# Reworking an antibody Fv against Paenibacillus GTP pyrophosphokinase, mutation by mutation

The target is GTP pyrophosphokinase from Paenibacillus, possibly just one domain of it. Enzymes of this family make the bacterial alarm signal (p)ppGpp.

Target sequence: MSMLDVAIQIAAEAHKDQYDKAGQPYILHPLRVMMQLESEEERVVGVLHDVLEDSEITDVDLSRLGFSEIIVTAVKSVTRNHISPQRKENYWDFIRRARLNPIGCKVKLADVKDNMDWSRITSPTESDMKRMQRYQQAYLMLIEYVK

The binder is an antibody Fv, with a heavy chain (HC) and a light chain (LC), each numbered sequentially from its first residue.

Starting binder, HC then LC: VH: QVQLVQSGAEVKKPGSSVKVSCKASGGISGFNVFGWVRQAPGQGLEWVGSVFLVADVANYARKFQGRVTITADKSSNIAYMELTSLRFEDTAVYYCARELDKDGSDSPKVKNYALGVWGQGTTVTVSS VL: QSALTQPPSASGSPGQSVTISCTGTYNDVDDFNSVSWYQQHAGKVPKLMIFEVSNRPSGVPDRFSGSKSGNTASLTVSGLQAEDEADYYCSSEDKNGIKSVFGGGTKLTVL

Backbone model:
Amino acid sequence: MSMLDVAIQIAAEAHKDQYDKAGQPYILHPLRVMMQLESEEERVVGVLHDVLEDSEITDVDLSRLGFSEIIVTAVKSVTRNHISPQRKENYWDFIRRARLNPIGCKVKLADVKDNMDWSRITSPTESDMKRMQRYQQAYLMLIEYVK
Amino acid sequence: QVQLVQSGAEVKKPGSSVKVSCKASGGISGFNVFGWVRQAPGQGLEWVGSVFLVADVANYARKFQGRVTITADKSSNIAYMELTSLRFEDTAVYYCARELDKDGSDSPKVKNYALGVWGQGTTVTVSS
Amino acid sequence: QSALTQPPSASGSPGQSVTISCTGTYNDVDDFNSVSWYQQHAGKVPKLMIFEVSNRPSGVPDRFSGSKSGNTASLTVSGLQAEDEADYYCSSEDKNGIKSVFGGGTKLTVL
Repeated sequence: MSMLDVAIQIAAEAHKDQYDKAGQPYILHPLRVMMQLESEEERVVGVLHDVLEDSEITDVDLSRLGFSEIIVTAVKSVTRNHISPQRKENYWDFIRRARLNPIGCKVKLADVKDNMDWSRITSPTESDMKRMQRYQQAYLMLIEYVK
Repeated sequence: QVQLVQSGAEVKKPGSSVKVSCKASGGISGFNVFGWVRQAPGQGLEWVGSVFLVADVANYARKFQGRVTITADKSSNIAYMELTSLRFEDTAVYYCARELDKDGSDSPKVKNYALGVWGQGTTVTVSS
Repeated sequence: QSALTQPPSASGSPGQSVTISCTGTYNDVDDFNSVSWYQQHAGKVPKLMIFEVSNRPSGVPDRFSGSKSGNTASLTVSGLQAEDEADYYCSSEDKNGIKSVFGGGTKLTVL
């Protein structure tokens, strides 16, 4: 069983019973992110990119599951840190940190591009418009670092 | 509550193999990890290995590498430990156990290798 | 492979406190934040008493406490009772954080 096969199984378990804002199974987002990427390492990180945020799986668990230090480090680079249970790392500091990892930059760019897809938003709100502006800015910050 | 029930005692000859099963019931998730620990007569506890249920990914103590295979069947919630090329010193009680869930409200994402739920043990006797 | 060193025995009288040590080597123990303690009565399955150095699972009396200093973890049993007579094992992860290891065990005798 390939590491990508393992990564997909973990993502499916992590996002079980989770739904996006449009009511679709959340697992579709990591899969779409994965499909934008080319290398196996990039695809593994892409499908896992929300696993540490959205489940009880830890970075140590990823190592125990056989993922390389390169992959685990890249997943961590695209995971927004929590300063406390109620307070997250500043979003722009997060983007600046993520773009410094070669795999992480590509994965976060793919993530942002997927989040900017208006076709999945049926009734856009003012909050949706502000979120799209944020993604546009993140895109500009990430694209200059893609190698 | 989670319960672990192991297969019955085995008597085996040197050079043969044994496969012990551990059926988990209760609140089992795909992210559960099952450990195998043995205890030879009059001796301490010895970690053999562990397996993640979700992807059937195992890790082994160096001492057992190449002789042990630990697997899990997510659909049935059964973990297995197979030990080959049995020796007299493999005579022991073999326990399965489940690692604690990482679902702590005040301690998110902590490392936790503790074995919180234990099976009854399976006695494996290697004799000629 | 790493070793966790425990004294082979310990003893105390009812009502006293007893401390059991568990010492790892620098090369074999990752910062010692994952130490667990297990109690095993003769002929019984082990029972988790302490995890992550100092946390008690539900149902474990608060007279069992854990601590660490450097690469030495300690289990303290206060208000010693006859039923505390058992073998006690520490465990931790190896240096890579992937595998587990047990100490050699300590036989606690209640006088």

Nothing here has been measured in a lab: the structures are computed, and each effect is called from a structure prediction model's own rating of the interface.

In the starting pose, HC does most of the work. In CDR-H1, the backbone of G30 hydrogen-bonds to target E13, and F31 rests against target I10, E13, A14, E56 and I57. In CDR-H2, F52 covers target D61, R64 and L65, V54 meets I10 and E13, V57 meets L65, and the N59 side chain hydrogen-bonds to the backbone of R64. Charge pairs link HC K74 to target E13, E99 to R64, and K102 to D61. HC K111 lies on target V60 and Y113 on R64. LC contributes mainly I98, also against R64.

## HC G30→M + HC K109→D + LC G97→K

The first candidate starts from that design as the baseline. G30 offers its backbone hydrogen bond to target E13, K109 has no steady contact, and LC G97 only grazes V60 and R64.

The G30→M + K109→D + G97→K variant is predicted to lose affinity, so the baseline stays. M30 now sits against E13, but the backbone hydrogen bond is gone, along with the K74–E13 salt bridge and F31's contact with I10. Methionine's uncharged side chain probably can't make up for a lost charge pair, though the three mutations can't be separated.

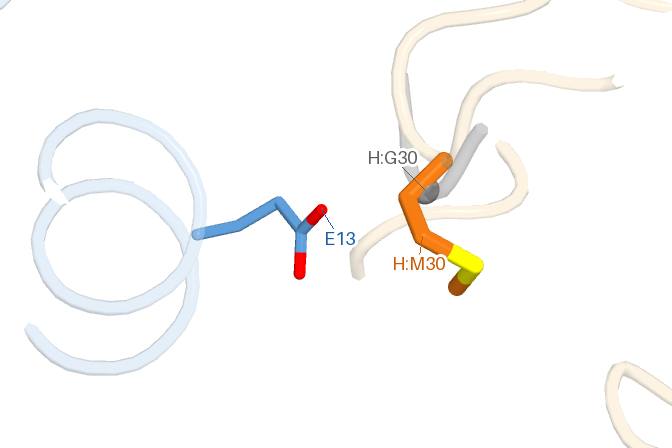
HC G30→M beside target E13, with the old side chain in gray, the new one in orange and the target residue in blue. Only one of the repeated predictions is pictured each time, with dashes for its possible hydrogen bonds; a bond that most other predictions lack is treated as absent in the text.

## HC F52→N + HC V57→I + HC Y113→T

All three residues gather around one patch: F52 on target D61, R64 and L65, V57 on L65, Y113 on R64.

Scored against the baseline, this variant's predicted binding is judged far worse, and it is dropped. The model finds no placement it trusts, so there are no new contacts to read. Two aromatic side chains become small polar ones here, which likely strips away much of the cover over R64. Which mutation matters most is unknown.

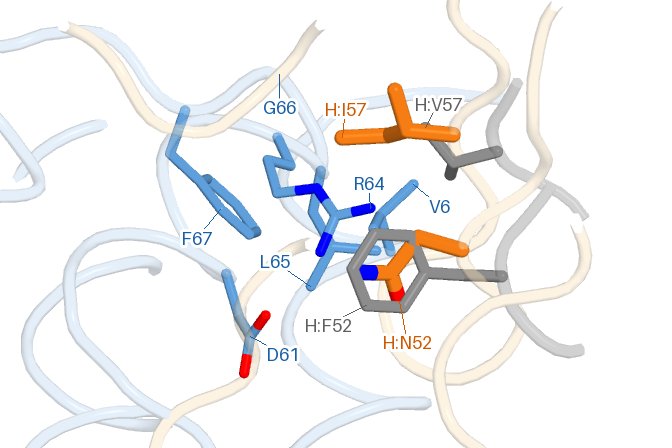
HC F52→N and V57→I laid onto the earlier pose, with target V6, D61, R64, L65, G66 and F67.

## HC F31→K + HC K102→N

F31 is the broad CDR-H1 contact, touching target I10, E13, A14, E56 and I57. K102 pairs with D61, while sitting near the like-charged R64.

This candidate shows strongly reduced predicted binding, and the baseline is unchanged. The binder lands somewhere else: K31 forms a salt bridge with target D128, and N102 just brushes S127. Lysine lacks phenylalanine's greasy aromatic surface, and asparagine cannot replace K102's charge, so either loss could help explain the move.

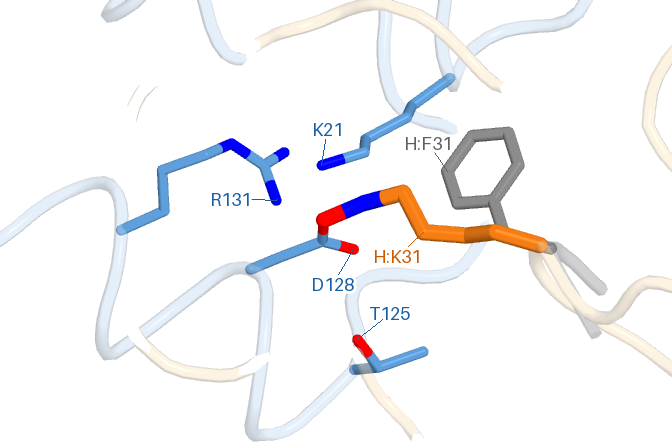
HC F31→K in the new pose, with the old binder laid onto it and target K21, T125, D128 and R131 drawn.

## HC F31→H + LC I98→S

F31 is the same five-residue contact as before. LC I98 rests on target R64 from the other side of the interface.

The predicted effect on binding is listed as strongly unfavorable, so neither mutation is kept. No reliable pose emerges. Histidine keeps a ring, but a smaller and more polar one, which may suit the spot beside I10, A14 and I57 less well. The loss of I98's hydrophobic side chain may also contribute.

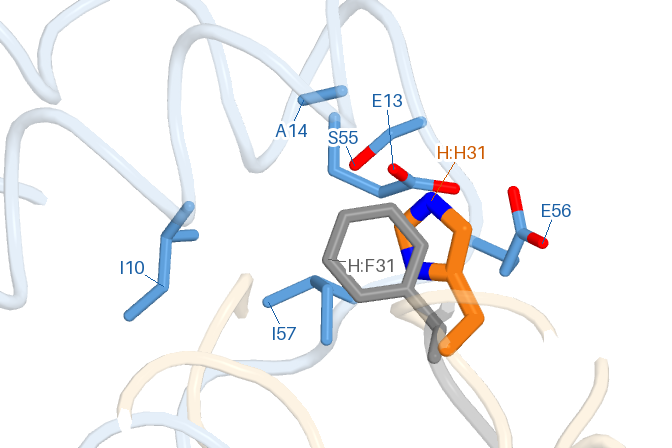
HC F31→H laid onto the earlier pose, with target I10, E13, A14, S55, E56 and I57.

## HC F31→R + HC E99→T

This pair again replaces F31, and also E99, whose negative charge pairs with target R64.

Predicted binding drops a long way, and the baseline holds. The model again can't place the complex with confidence. Arginine is large but charged, so size alone probably doesn't replace a hydrophobic ring. Threonine also gives up the charge that met R64, so the blame stays shared.

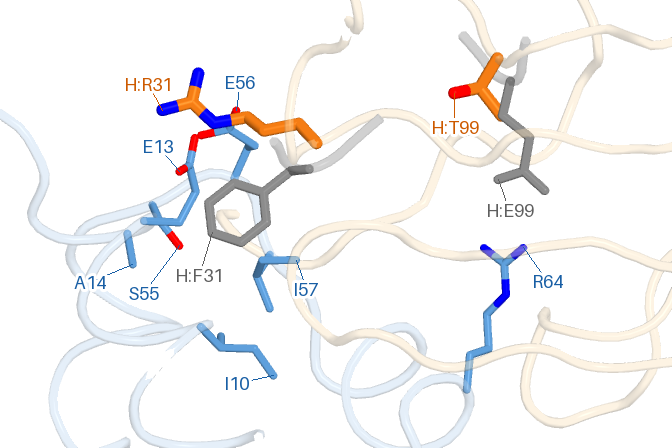
HC F31→R and E99→T laid onto the earlier pose, with target I10, E13, A14, S55, E56, I57 and R64.

## HC G30→Y + HC F31→L

These neighbors in CDR-H1 supply the backbone hydrogen bond to target E13 and the broad contact around I10, E13, A14, E56 and I57.

Relative to the baseline, the pair seems to strongly disfavor complex formation in the prediction, and it is not carried forward. No trustworthy contacts come out. Leucine is hydrophobic but smaller than phenylalanine and has no ring, so greasiness alone may not be enough at 31. The bulky tyrosine at 30 could equally be at fault.

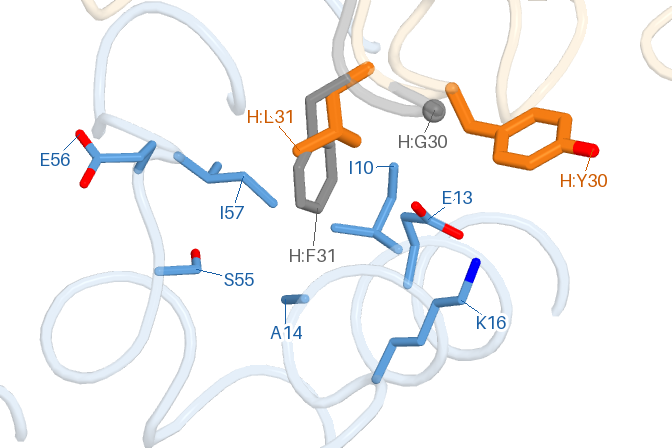
HC G30→Y and F31→L, with target I10, E13, A14, K16, S55, E56 and I57.

## HC F52→R + LC I98→M

F52 covers target D61, R64 and L65, and LC I98 also touches R64.

The F52→R + I98→M variant is predicted to lose a great deal of affinity, leaving the baseline in place. Its pose is too uncertain to interpret. Arginine could in principle attract D61, but it also brings a positive charge toward R64, a likely handicap. The part played by methionine can't be isolated.

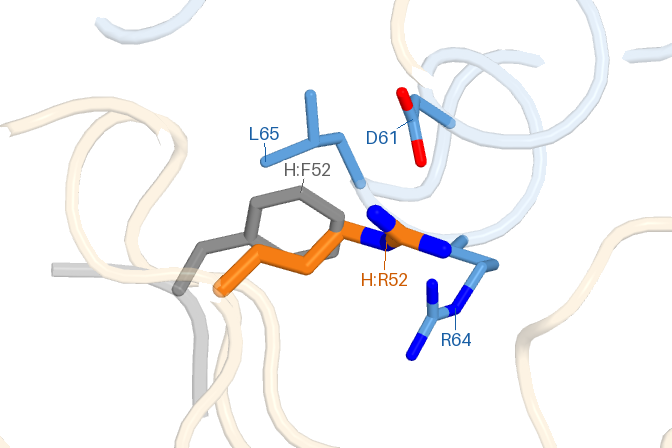
HC F52→R laid onto the earlier pose, with target D61, R64 and L65.

## HC V57→T + LC V29→D

V57 makes a small hydrophobic contact with target L65. LC V29 has no steady contact.

Scored against the baseline, this candidate is judged far worse in predicted binding, and both mutations are discarded. T57 still touches L65 and D29 still touches nothing steadily, yet the whole pose shifts. The listed contacts don't explain so large a loss.

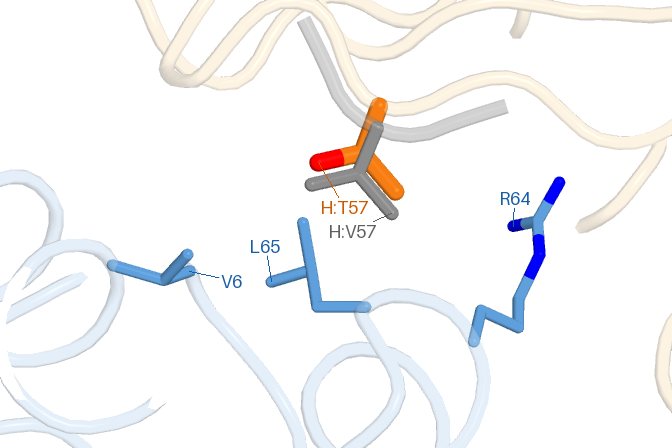
HC V57→T, with target V6, R64 and L65.

## HC G104→L + HC V110→A

Both residues lie in the long CDR-H3 loop, and neither has a steady contact with the target.

This variant shows improved predicted binding, and it becomes the new baseline. L104 now rests against target E56, and A110 comes just within reach of T58. The larger side chain at 104 probably adds surface where glycine had none to offer, but the two mutations were tested only together.

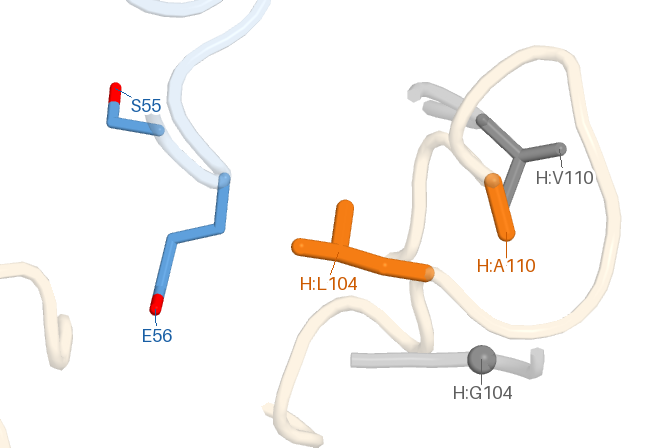
HC G104→L and V110→A, with target S55 and E56.

## HC F52→Y + HC K109→Y

F52 still covers target D61, R64 and L65. In the new baseline, the K109 side chain also hydrogen-bonds to the backbone of L52 and S55.

The predicted effect on binding is listed as strongly unfavorable, so the baseline keeps F52 and K109. No dependable pose results. F52→Y retains the ring and adds a polar hydroxyl, while K109→Y removes the lysine behind two hydrogen bonds. The second loss is a plausible cause, but not a proven one.

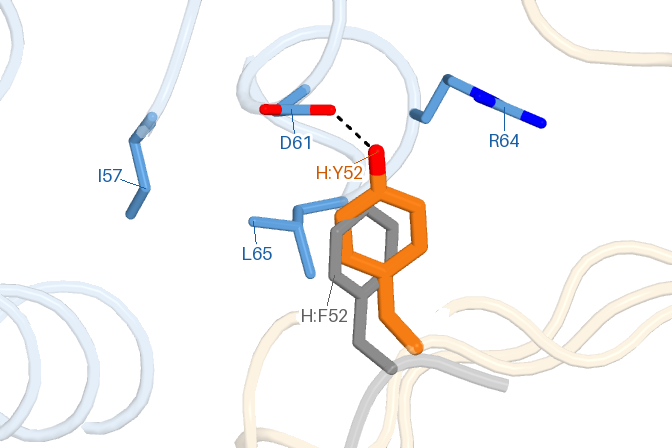
HC F52→Y, with target I57, D61, R64 and L65.

## HC F31→P + HC S107→G + HC K109→T

F31 and K109 hold the contacts already described; S107 has none that is steady.

Predicted binding drops sharply, and the baseline remains. The model offers no confident arrangement. Proline has neither the size nor the aromatic ring of phenylalanine, and threonine is shorter than lysine and uncharged, so contacts at both ends of the interface are probably weakened together.

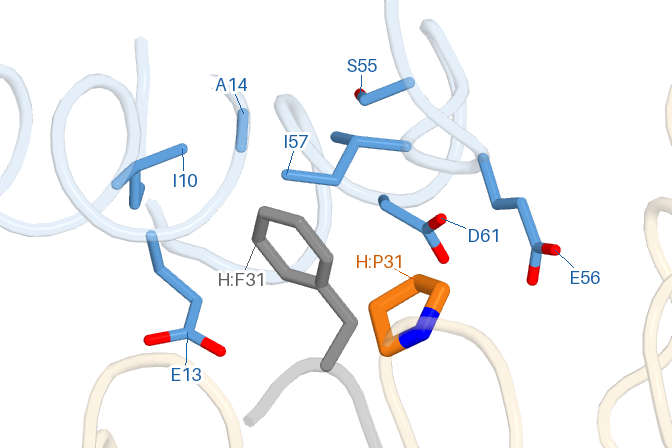
HC F31→P, with target I10, E13, A14, S55, E56, I57 and D61.

## HC G30→S + HC F31→L + HC K111→H

G30 and F31 return, this time with K111, which lies against target T58 and V60 in the current baseline.

Relative to that baseline, the trio seems to strongly disfavor complex formation in the prediction, and it is set aside. Again there is no reliable pose. Serine is a much smaller change at 30 than tyrosine, yet the outcome is similar; the shared F31→L, with its missing ring, is one likely contributor.

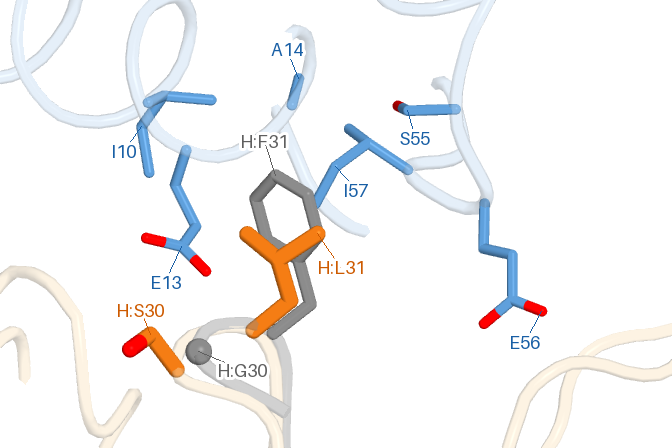
HC G30→S and F31→L, with target I10, E13, A14, S55, E56 and I57.

## HC V54→A + HC S107→L + HC A110→P

V54 touches target I10 and E13, S107 has no steady contact, and A110 only skims T58.

This variant is predicted to lose much of its affinity, so the baseline is untouched. The pose can't be trusted. Alanine offers less hydrophobic surface than valine, and proline can stiffen a loop; either could matter, and nothing here separates them.

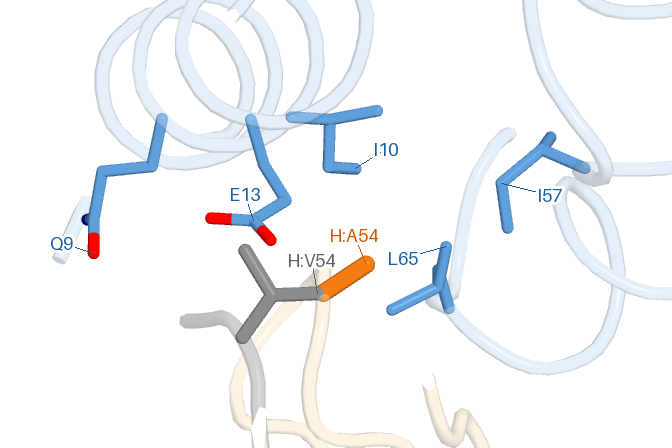
HC V54→A laid onto the earlier pose, with target Q9, I10, E13, I57 and L65.

## HC D103→R + HC S105→E + HC Y113→N

D103 and S105 have no steady contact, while Y113 rests on target R64.

Scored against the baseline, this candidate is judged better in predicted binding, and all three mutations are carried forward. R103 lies against target E56, N113 hydrogen-bonds to R64, and E105 stays free of steady contact. One drawback appears: HC D101 now sits near the like-charged E56. Placing a positive side chain beside E56 is a likely benefit, though the gain belongs to the set.

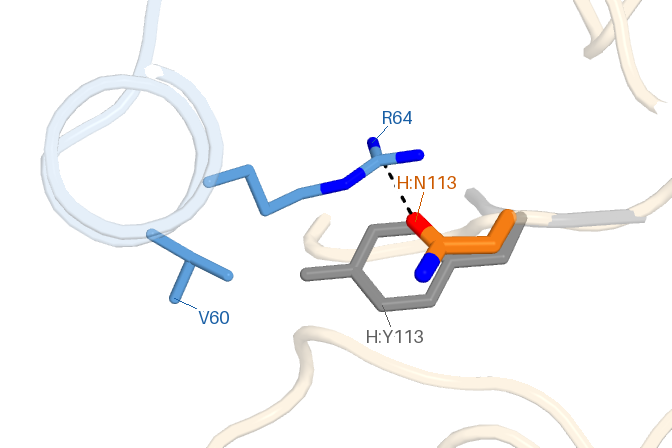
HC Y113→N, with target V60 and R64.

## HC F31→S + HC F52→W

This candidate changes both large aromatic contacts of CDR-H1 and CDR-H2: F31 around I10, E13, A14, E56 and I57, and F52 on D61, R64 and L65.

It shows strongly reduced predicted binding, and the baseline stands. No confident pose forms. Serine removes nearly all of F31's hydrophobic surface, probably a serious loss; whether the larger tryptophan fits at 52 can't be judged from this pair.

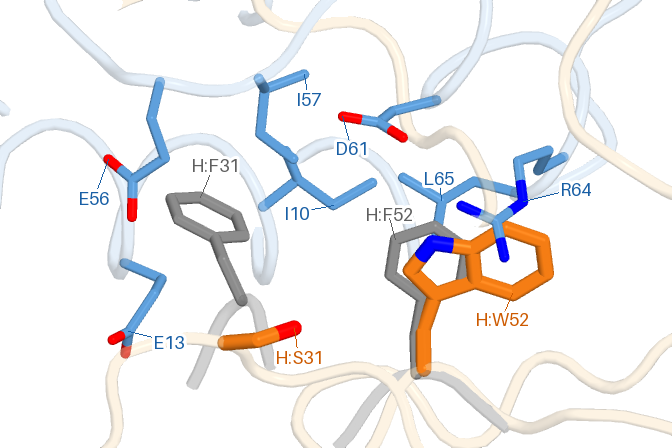
HC F31→S and F52→W laid onto the earlier pose, with target I10, E13, E56, I57, D61, R64 and L65.

## The final design

The overall best is the baseline carrying HC D103→R, G104→L, S105→E, V110→A and Y113→N, predicted to bind far better than the starting design.

Final binder, HC then LC: VH: QVQLVQSGAEVKKPGSSVKVSCKASGGISGFNVFGWVRQAPGQGLEWVGSVFLVADVANYARKFQGRVTITADKSSNIAYMELTSLRFEDTAVYYCARELDKRLEDSPKAKNNALGVWGQGTTVTVSS VL: QSALTQPPSASGSPGQSVTISCTGTYNDVDDFNSVSWYQQHAGKVPKLMIFEVSNRPSGVPDRFSGSKSGNTASLTVSGLQAEDEADYYCSSEDKNGIKSVFGGGTKLTVL

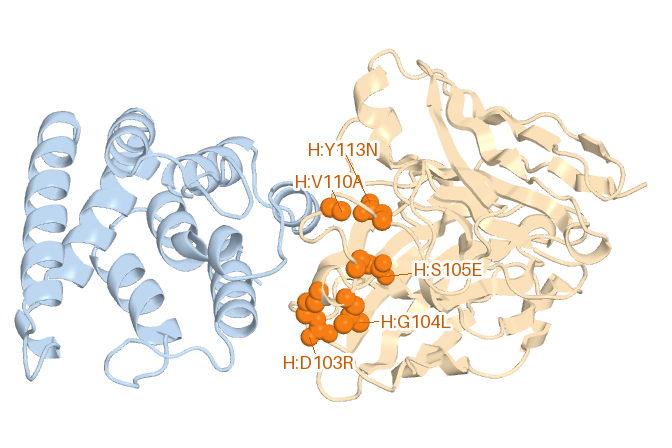
The whole final complex, with the target in pale blue, the binder in pale orange and the side chains that differ from the start as orange spheres.

## What this target wants from a binder

The predictions favor a large hydrophobic aromatic residue at HC 31, against target I10, A14 and I57. Lysine, histidine, arginine, leucine, proline and serine all accompany large losses there, though always alongside another mutation. Phenylalanine is also the safest choice at HC 52: asparagine, arginine, tyrosine and tryptophan all fail in combination, so even aromatic swaps have no support yet.

Around these two, keep the small hydrophobic residues V54 and V57, and treat G30 with care, since its backbone bonds to target E13. No replacement at these positions appears in a winning set, but none was tested alone.

Charge should complement the target: positive HC K74 near E13 and K102 near D61, negative E99 near R64. K74 was never mutated, and the other two only in pairs. HC K109 deserves keeping once it reaches the backbone of L52 and S55. On LC, I98 is the main contact, and neither serine nor methionine has helped in its place.

CDR-H3 is where the predictions leave room to improve. Arginine at 103 suits acidic E56, and asparagine at 113 can replace tyrosine by hydrogen-bonding to R64, whereas threonine there belonged to a losing set. Leucine at 104 came in with a gain, but makes no listed contact in the final pose, so its role is less certain. Avoid trading the aromatic anchors for polar or charged residues, and avoid adding negative charge beside E56.